A surface that mixes acidic side chains with small nonpolar patches poses two problems for a binder. Carboxylates give up their water reluctantly unless offered a hydrogen bond or an opposite charge, while nonpolar patches need a partner of matching shape. The target here, a DUF2190 family protein from Moraxellaceae, presented such a surface to a nanobody. All structures and binding changes described below were computed, not measured.

Target sequence: MANTTKSAIVAVTMLAMSELIGNRFVSAKGKQATADDPIFGIVPVDAKQGESVAVEILGVGIVESGGAIERGDKVGSDAQGCAVKSETGQFIALSSASGANEPVKVLLR

Starting nanobody: QVQLVESGGGLVQPGRSLRLSCAASGYINKNSKMAWYRQAPGKQRELVASIFGSEYINYADSVKGRFTISRDNGKNTVYLQMNSLKPEDTAVYYCNVNSKDYWGQGTQVTVSS

Computed backbone of the complex, before any changes:
Amino acid sequence: MANTTKSAIVAVTMLAMSELIGNRFVSAKGKQATADDPIFGIVPVDAKQGESVAVEILGVGIVESGGAIERGDKVGSDAQGCAVKSETGQFIALSSASGANEPVKVLLR
Amino acid sequence: QVQLVESGGGLVQPGRSLRLSCAASGYINKNSKMAWYRQAPGKQRELVASIFGSEYINYADSVKGRFTISRDNGKNTVYLQMNSLKPEDTAVYYCNVNSKDYWGQGTQVTVSS
Repeated sequence: MANTTKSAIVAVTMLAMSELIGNRFVSAKGKQATADDPIFGIVPVDAKQGESVAVEILGVGIVESGGAIERGDKVGSDAQGCAVKSETGQFIALSSASGANEPVKVLLR
Repeated sequence: QVQLVESGGGLVQPGRSLRLSCAASGYINKNSKMAWYRQAPGKQRELVASIFGSEYINYADSVKGRFTISRDNGKNTVYLQMNSLKPEDTAVYYCNVNSKDYWGQGTQVTVSS
């Protein structure tokens, strides 16, 4: 498989409803995503509550892993907004992580 | 188990440059996220620049084009080259690893005539 770089095609501005940590998932409510949240997108940089932040919603984004992930895995959010392998995950991993705290390329549809 | 030590701060005139270094002791995954944050008096700590792995770099809007983050995994060190310094860059600069997990004690940067 060819090595891909980050290539977000669409980002939208969202009001941060909580502190957001960059390279993690954000929910449609504007808060850092948790395991049960529908994921709105990826925030590429930190945001404070009340700030406007660009959220990547389509394309290839970079998410911090919460555990081991293989290319091709379905991924969703863990409790801290990090990408984890999930059989019901919204997105597909385009790269691997050997454990937590690593970058994973994620296809946002 | 990871200790971070910043260096390179000081007092400089506006328009000058400084280079901050952060040496880590202990193991740092070369794919991890390393970052510089800053905190000015009376302000909340804010992200300045981050480098995630070797190629995923982000900057705060206020420093884009003036600051450059880089890392040397062989020396377990992250750098912040700060050019065209302004008085509003005055702050304590903190090194951070794995988002919010590990912090250094900070190094003071003062930009003043």

Residues are numbered sequentially along each chain, not by an antibody scheme. Each variant was made from the incumbent, the best design up to that point, and compared with it.

## Variant 1: positions 52 and 98

The nanobody was changed from F to A at position 52 and from N to D at position 98. F52, in CDR2, had lain against the target's N23, I62, E64, N101, E102 and P103, and N98, in CDR3, against its N101. The predicted effect was much weaker binding, with no reliable pose. Removing the ring probably left a gap, although the added acid may also have mattered.

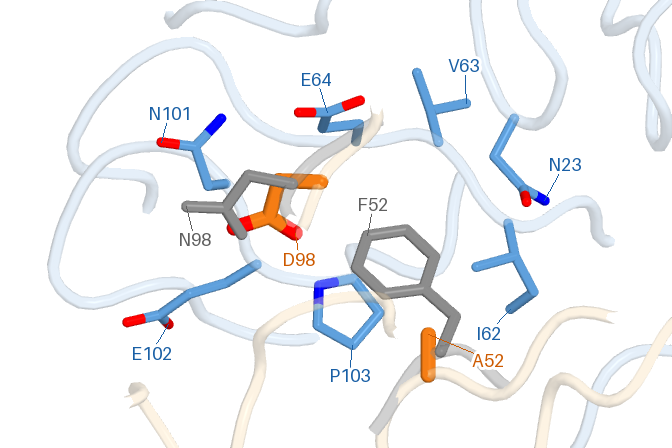
F to A at position 52 and N to D at position 98, overlaid on the earlier pose near target N23, I62 and N101, with old side chains gray, new ones orange and target residues blue. Throughout, dashed lines are the polar contacts of just the one model drawn; the text goes by what most predictions agree on, which may be fewer bonds.

## Variant 2: positions 56 and 99

This variant changed Y to L at position 56 and S to L at position 99. Y56, in CDR2, had touched the target's K6, I62 and P103, while S99, in CDR3, had hydrogen-bonded to its E64. The pair greatly weakened modelled binding, and no dependable pose emerged. Leucine offers neither a flat ring nor a hydroxyl, so either change could have been responsible.

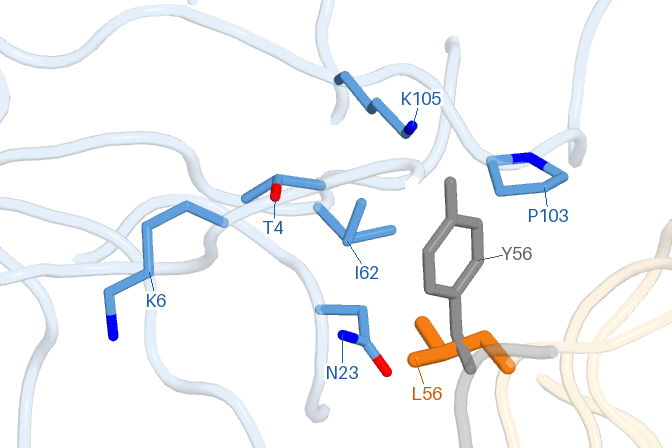
Y to L at position 56, near target K6, I62 and P103.

## Variant 3: positions 31 and 99

The changes were N to S at position 31, where the CDR1 asparagine had touched the target's E102, and S to E at position 99, the partner of its E64. They amounted to a large predicted loss for binding. The complex could not be placed with confidence, but repulsion between the new glutamate and E64 was a plausible cause.

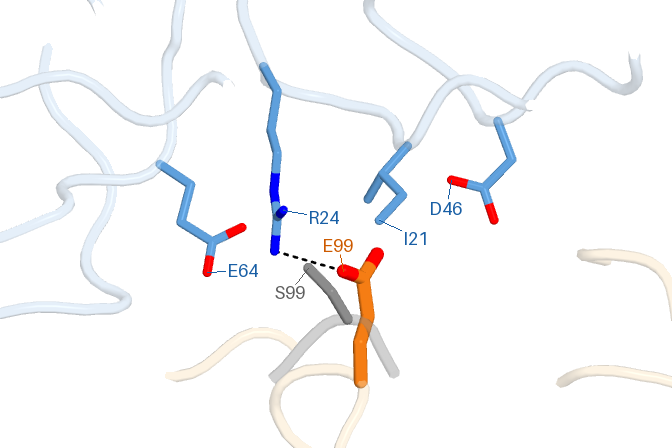
S to E at position 99, near target R24, D46 and E64.

## Variant 4: positions 31 and 99

The same neighbours of target E102 and E64 were changed again, N to D at position 31 and S to W at position 99. Computed binding deteriorated sharply, leaving the pose uncertain. An acid beside E102 and a bulky ring in place of a small hydrogen-bond donor were both possible liabilities.

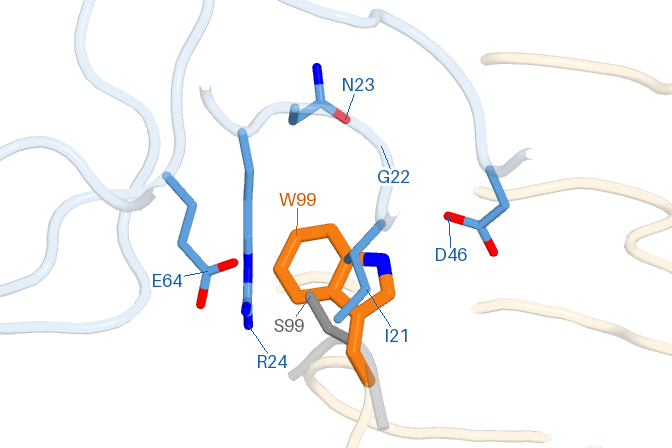
S to W at position 99, near target N23, R24 and E64.

## Variant 5: positions 31 and 56

N to T at position 31, beside target E102, accompanied Y to F at position 56, beside target K6, I62 and P103. Predicted affinity was reduced. T31 touched E102 and P103, F56 exchanged K6 for K105, and the binder's K100 gained a salt bridge to target D46. These contacts did not explain the decline.

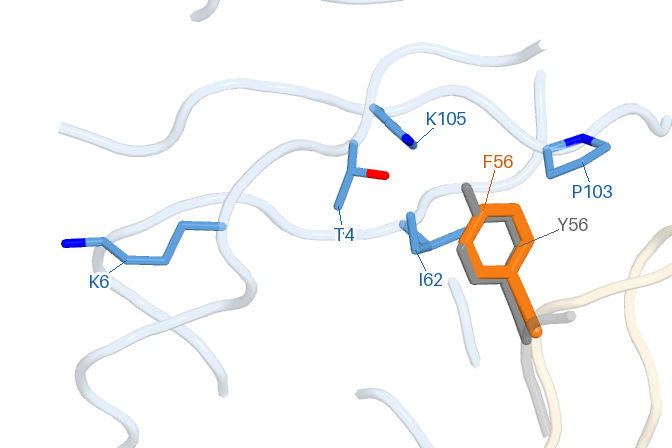
Y to F at position 56, near target I62, P103 and K105.

## Variant 6: positions 52 and 99

F to W at position 52 enlarged the ring lying against the target's I62 and P103, and S to D at position 99 replaced the hydroxyl bonded to its E64. The variant was expected to hold the target far more loosely than the incumbent did, and it had no trustworthy pose. Crowding by tryptophan, repulsion between acids, or both could account for this.

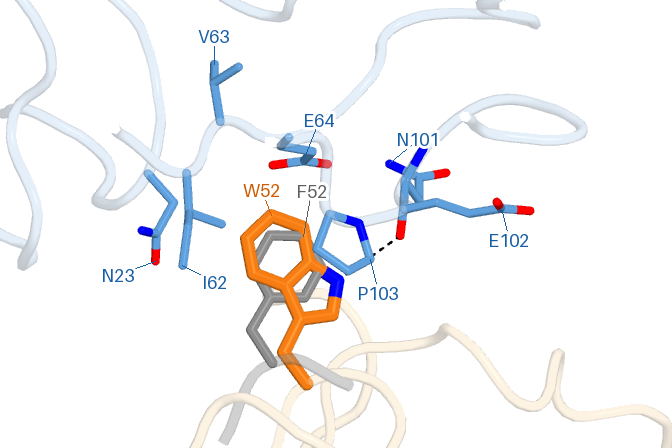
F to W at position 52, near target N23, I62 and P103.

## Variant 7: positions 31 and 52

This variant changed N to F at position 31, next to target E102, and F to L at position 52, the binder's broadest contact. The predicted effect was weaker binding. F31 reached both E102 and P103, but L52 kept only N23 and P103, and the binder's Y56 lost target K6. Leucine apparently covered too little of the surface that phenylalanine had occupied, though its effect was not isolated.

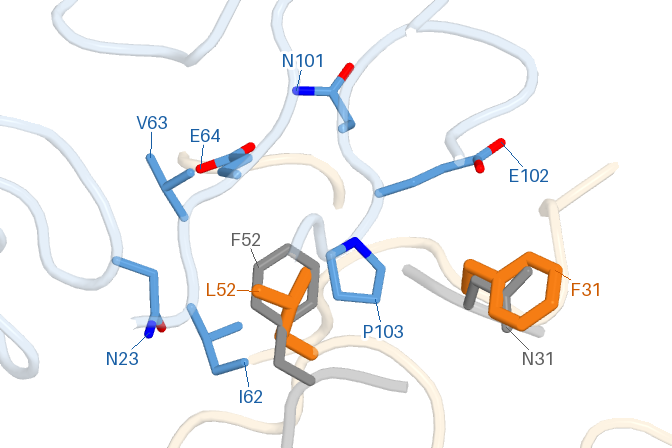
F to L at position 52 and N to F at position 31, near target N23, E102 and P103.

## Variant 8: positions 31 and 100

The changes were N to K at position 31, beside target E102, and K to R at position 100, where the CDR3 lysine had formed a salt bridge with target E19. Together they strengthened predicted binding, and the variant became the incumbent.

R100 bridged both E19 and D46 and lay against I21, as its broad, flat guanidinium group allows. K31 touched E102 without a salt bridge, though its charge may have suited that acidic neighbourhood. Meanwhile, the binder's F52 lost target N101 and its Y56 lost target K6. The credit could not be divided between the changes.

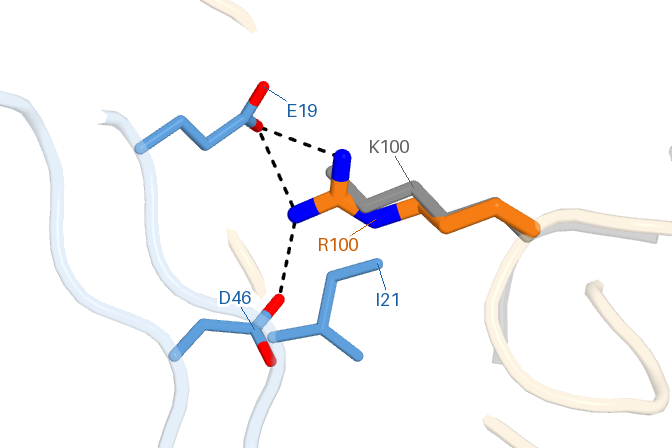
K to R at position 100, near target E19, I21 and D46.

## Variant 9: positions 31 and 56

K to F at position 31 replaced the lysine against target E102, and Y to F at position 56 removed the hydroxyl from the ring against target I62 and P103. The computed result was a loss for binding. F31 touched E102 and P103, while F56 kept the tyrosine's contacts. Giving up the charge or the hydroxyl may have cost something that the contacts did not reveal.

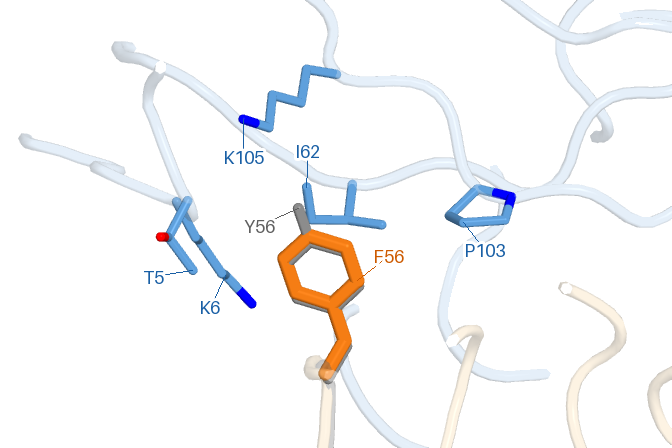
Y to F at position 56, near target K6, I62 and P103.

## Variant 10: positions 52 and 98

F to G at position 52 removed the side chain spanning the target's N23, I62, E64, E102 and P103, and N to S at position 98 shortened the one touching its N101. Modelled binding deteriorated severely, and no convincing pose was found. As with alanine, the vacancy left by the ring was the likelier explanation.

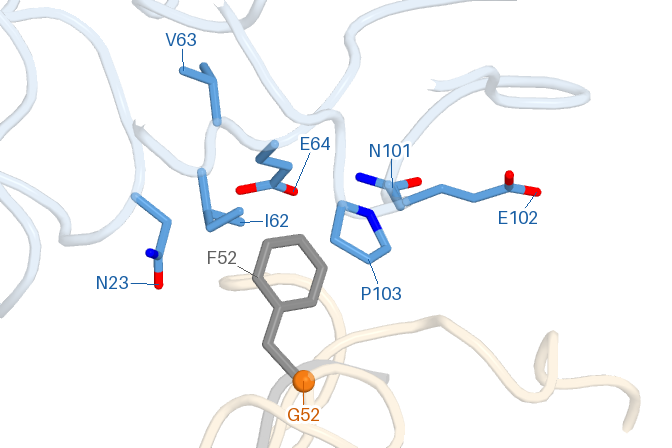
F to G at position 52, overlaid on the earlier pose near target N23, I62 and P103.

## Variant 11: positions 57 and 59

Two CDR2 residues without steady target contacts were changed, I to P at position 57 and Y to F at position 59. Predicted affinity improved, and both changes were carried forward. P57 made no lasting contact and F59 only grazed target V45, but the binder's N58 now also lay against target P44. Proline restricts the backbone and may have steadied the loop, although the contacts alone explained little.

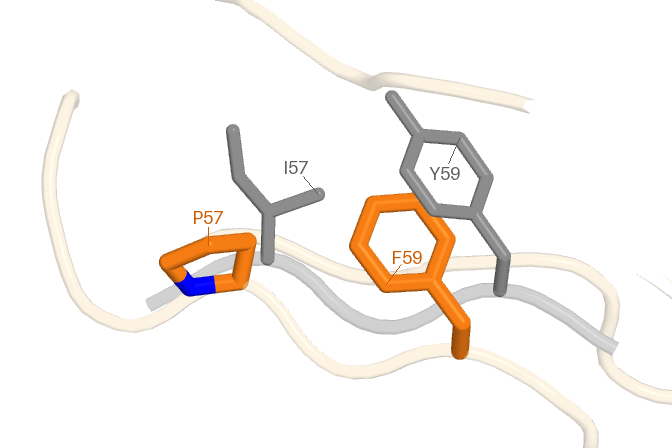
Y to F at position 59 and I to P at position 57, with no target residue close enough to be drawn.

## Variant 12: positions 56 and 100

Y to F at position 56, against target I62 and P103, was paired with R to G at position 100, the partner of target E19, D46 and I21. The variant was predicted to hold the target more loosely than the incumbent did. F56 added K105, whereas G100 had no persistent contact. The lost salt bridges were a natural explanation, but every variant containing F56 had declined, so that change may have contributed.

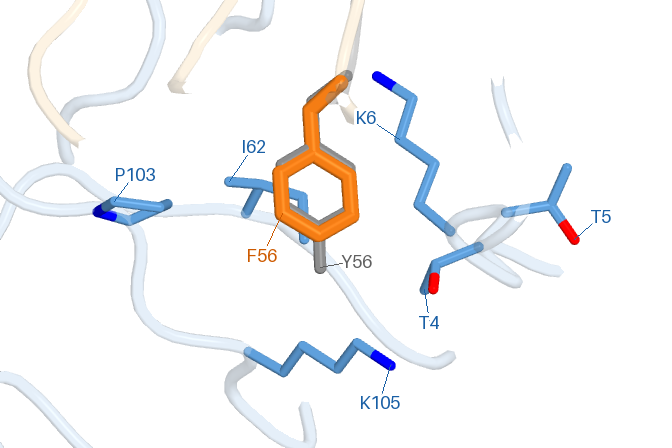
Y to F at position 56, near target I62, P103 and K105.

## Variant 13: positions 54 and 58

In CDR2, the changes were S to E at position 54 and N to R at position 58. S54 had no steady contact, while N58 had touched the target's P44 and V45 and hydrogen-bonded to the P44 backbone. The expected effect was stronger binding, making this the new incumbent. E54 stayed clear of the target, and R58 kept only a contact with P44, without the hydrogen bond. The contacts did not account for the gain; longer-range electrostatics was one possibility.

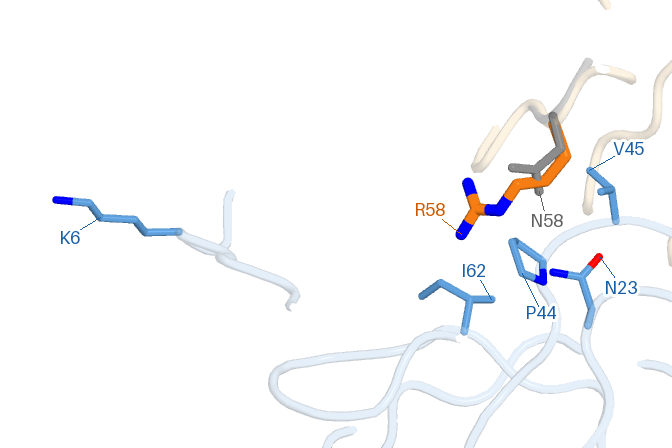
N to R at position 58, near target P44 and V45.

## Variant 14: positions 29 and 33

In CDR1, the changes were N to M at position 29 and K to E at position 33. N29 had hydrogen-bonded to the target's E102, and K33 to its N23 and the backbone of G22. The pair greatly weakened computed binding and left no credible pose. Neither new side chain could donate those hydrogen bonds, and the charge reversal near an acidic surface probably added to the cost.

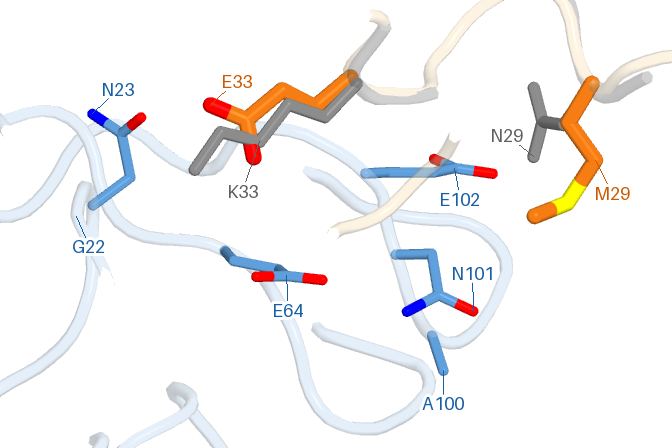
N to M at position 29 and K to E at position 33, overlaid on the earlier pose near target G22, N23 and E102.

## Variant 15: positions 52 and 56

F to I at position 52 and Y to S at position 56 replaced both rings resting on the target's I62 and P103, the second of which by now also touched its K105. This was a large predicted loss for binding, with the pose unresolved. The smaller side chains probably could not cover the patch.

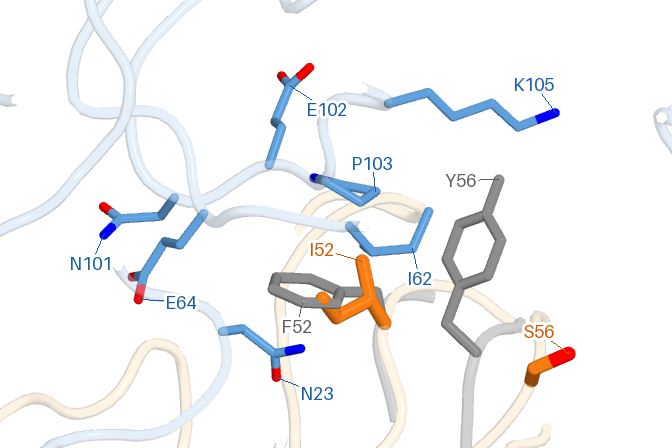
F to I at position 52 and Y to S at position 56, overlaid on the earlier pose near target I62, P103 and K105.

## Variant 16: positions 58 and 99

R to F at position 58, beside target P44, came with S to H at position 99, the partner of target E64. Modelled binding deteriorated greatly, and the pose shifted. F58 made no steady contact. H99 touched E64, E102 and P103 and formed a backbone hydrogen bond with N23, but the bond to E64 was gone. The binder's N29 also lost target E102, and its R45 lost a backbone hydrogen bond with target K48. The larger histidine may have displaced the binder, though the change at position 58 could have shared the blame.

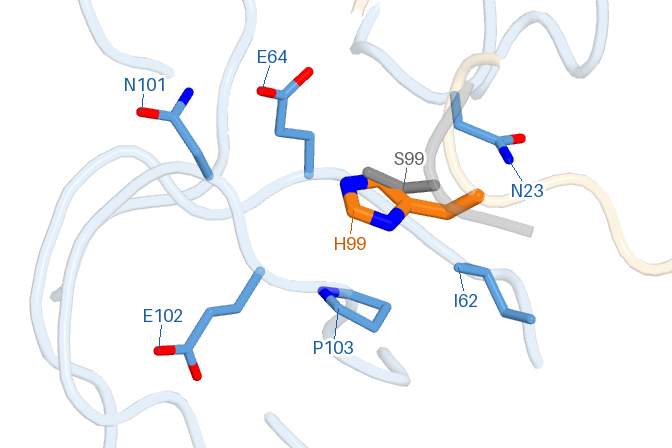
S to H at position 99, with the old binder overlaid on the new pose near target N23, E64 and E102.

## What the target wants

Variant 13 was the best design overall, with a confidently modelled interface and far better predicted binding than the start. It carried K31, E54, P57, R58, F59 and R100.

Final sequence: QVQLVESGGGLVQPGRSLRLSCAASGYINKKSKMAWYRQAPGKQRELVASIFGEEYPRFADSVKGRFTISRDNGKNTVYLQMNSLKPEDTAVYYCNVNSRDYWGQGTQVTVSS

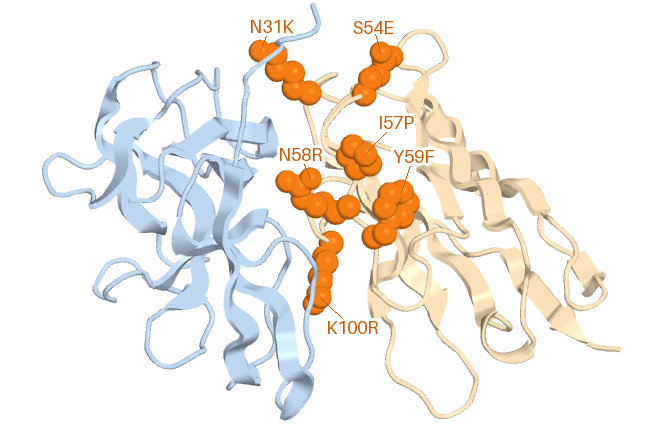
The final complex, with the target pale blue, the binder pale orange and side chains that differ from the start as orange spheres.

Because changes always came in pairs, the preference at any one position remained an inference. The predictions favored aromatic cover for the target's I62 and P103, specifically phenylalanine at binder position 52 and tyrosine at 56. Around that patch they favored hydrogen-bond donors: a small serine at 99 for target E64, asparagine at 29 for E102, and lysine at 33 for G22 and N23. They also favored positive charge facing the target's acids, with arginine at 100 spanning E19 and D46 and lysine at 31 beside E102.

The binder's N98 remained against target N101, while framework residues Y37, Q44, R45 and L47, never varied, met the target's V45, D46 and K48. Positions 54 and 57 to 59 accepted change, for reasons the contacts left unclear. The predictions disfavored variants that resized the ring at 52, replaced the tyrosine at 56, put anything larger than serine at 99, stripped the side chain from 100, or introduced acids at 31, 33, 98 or 99.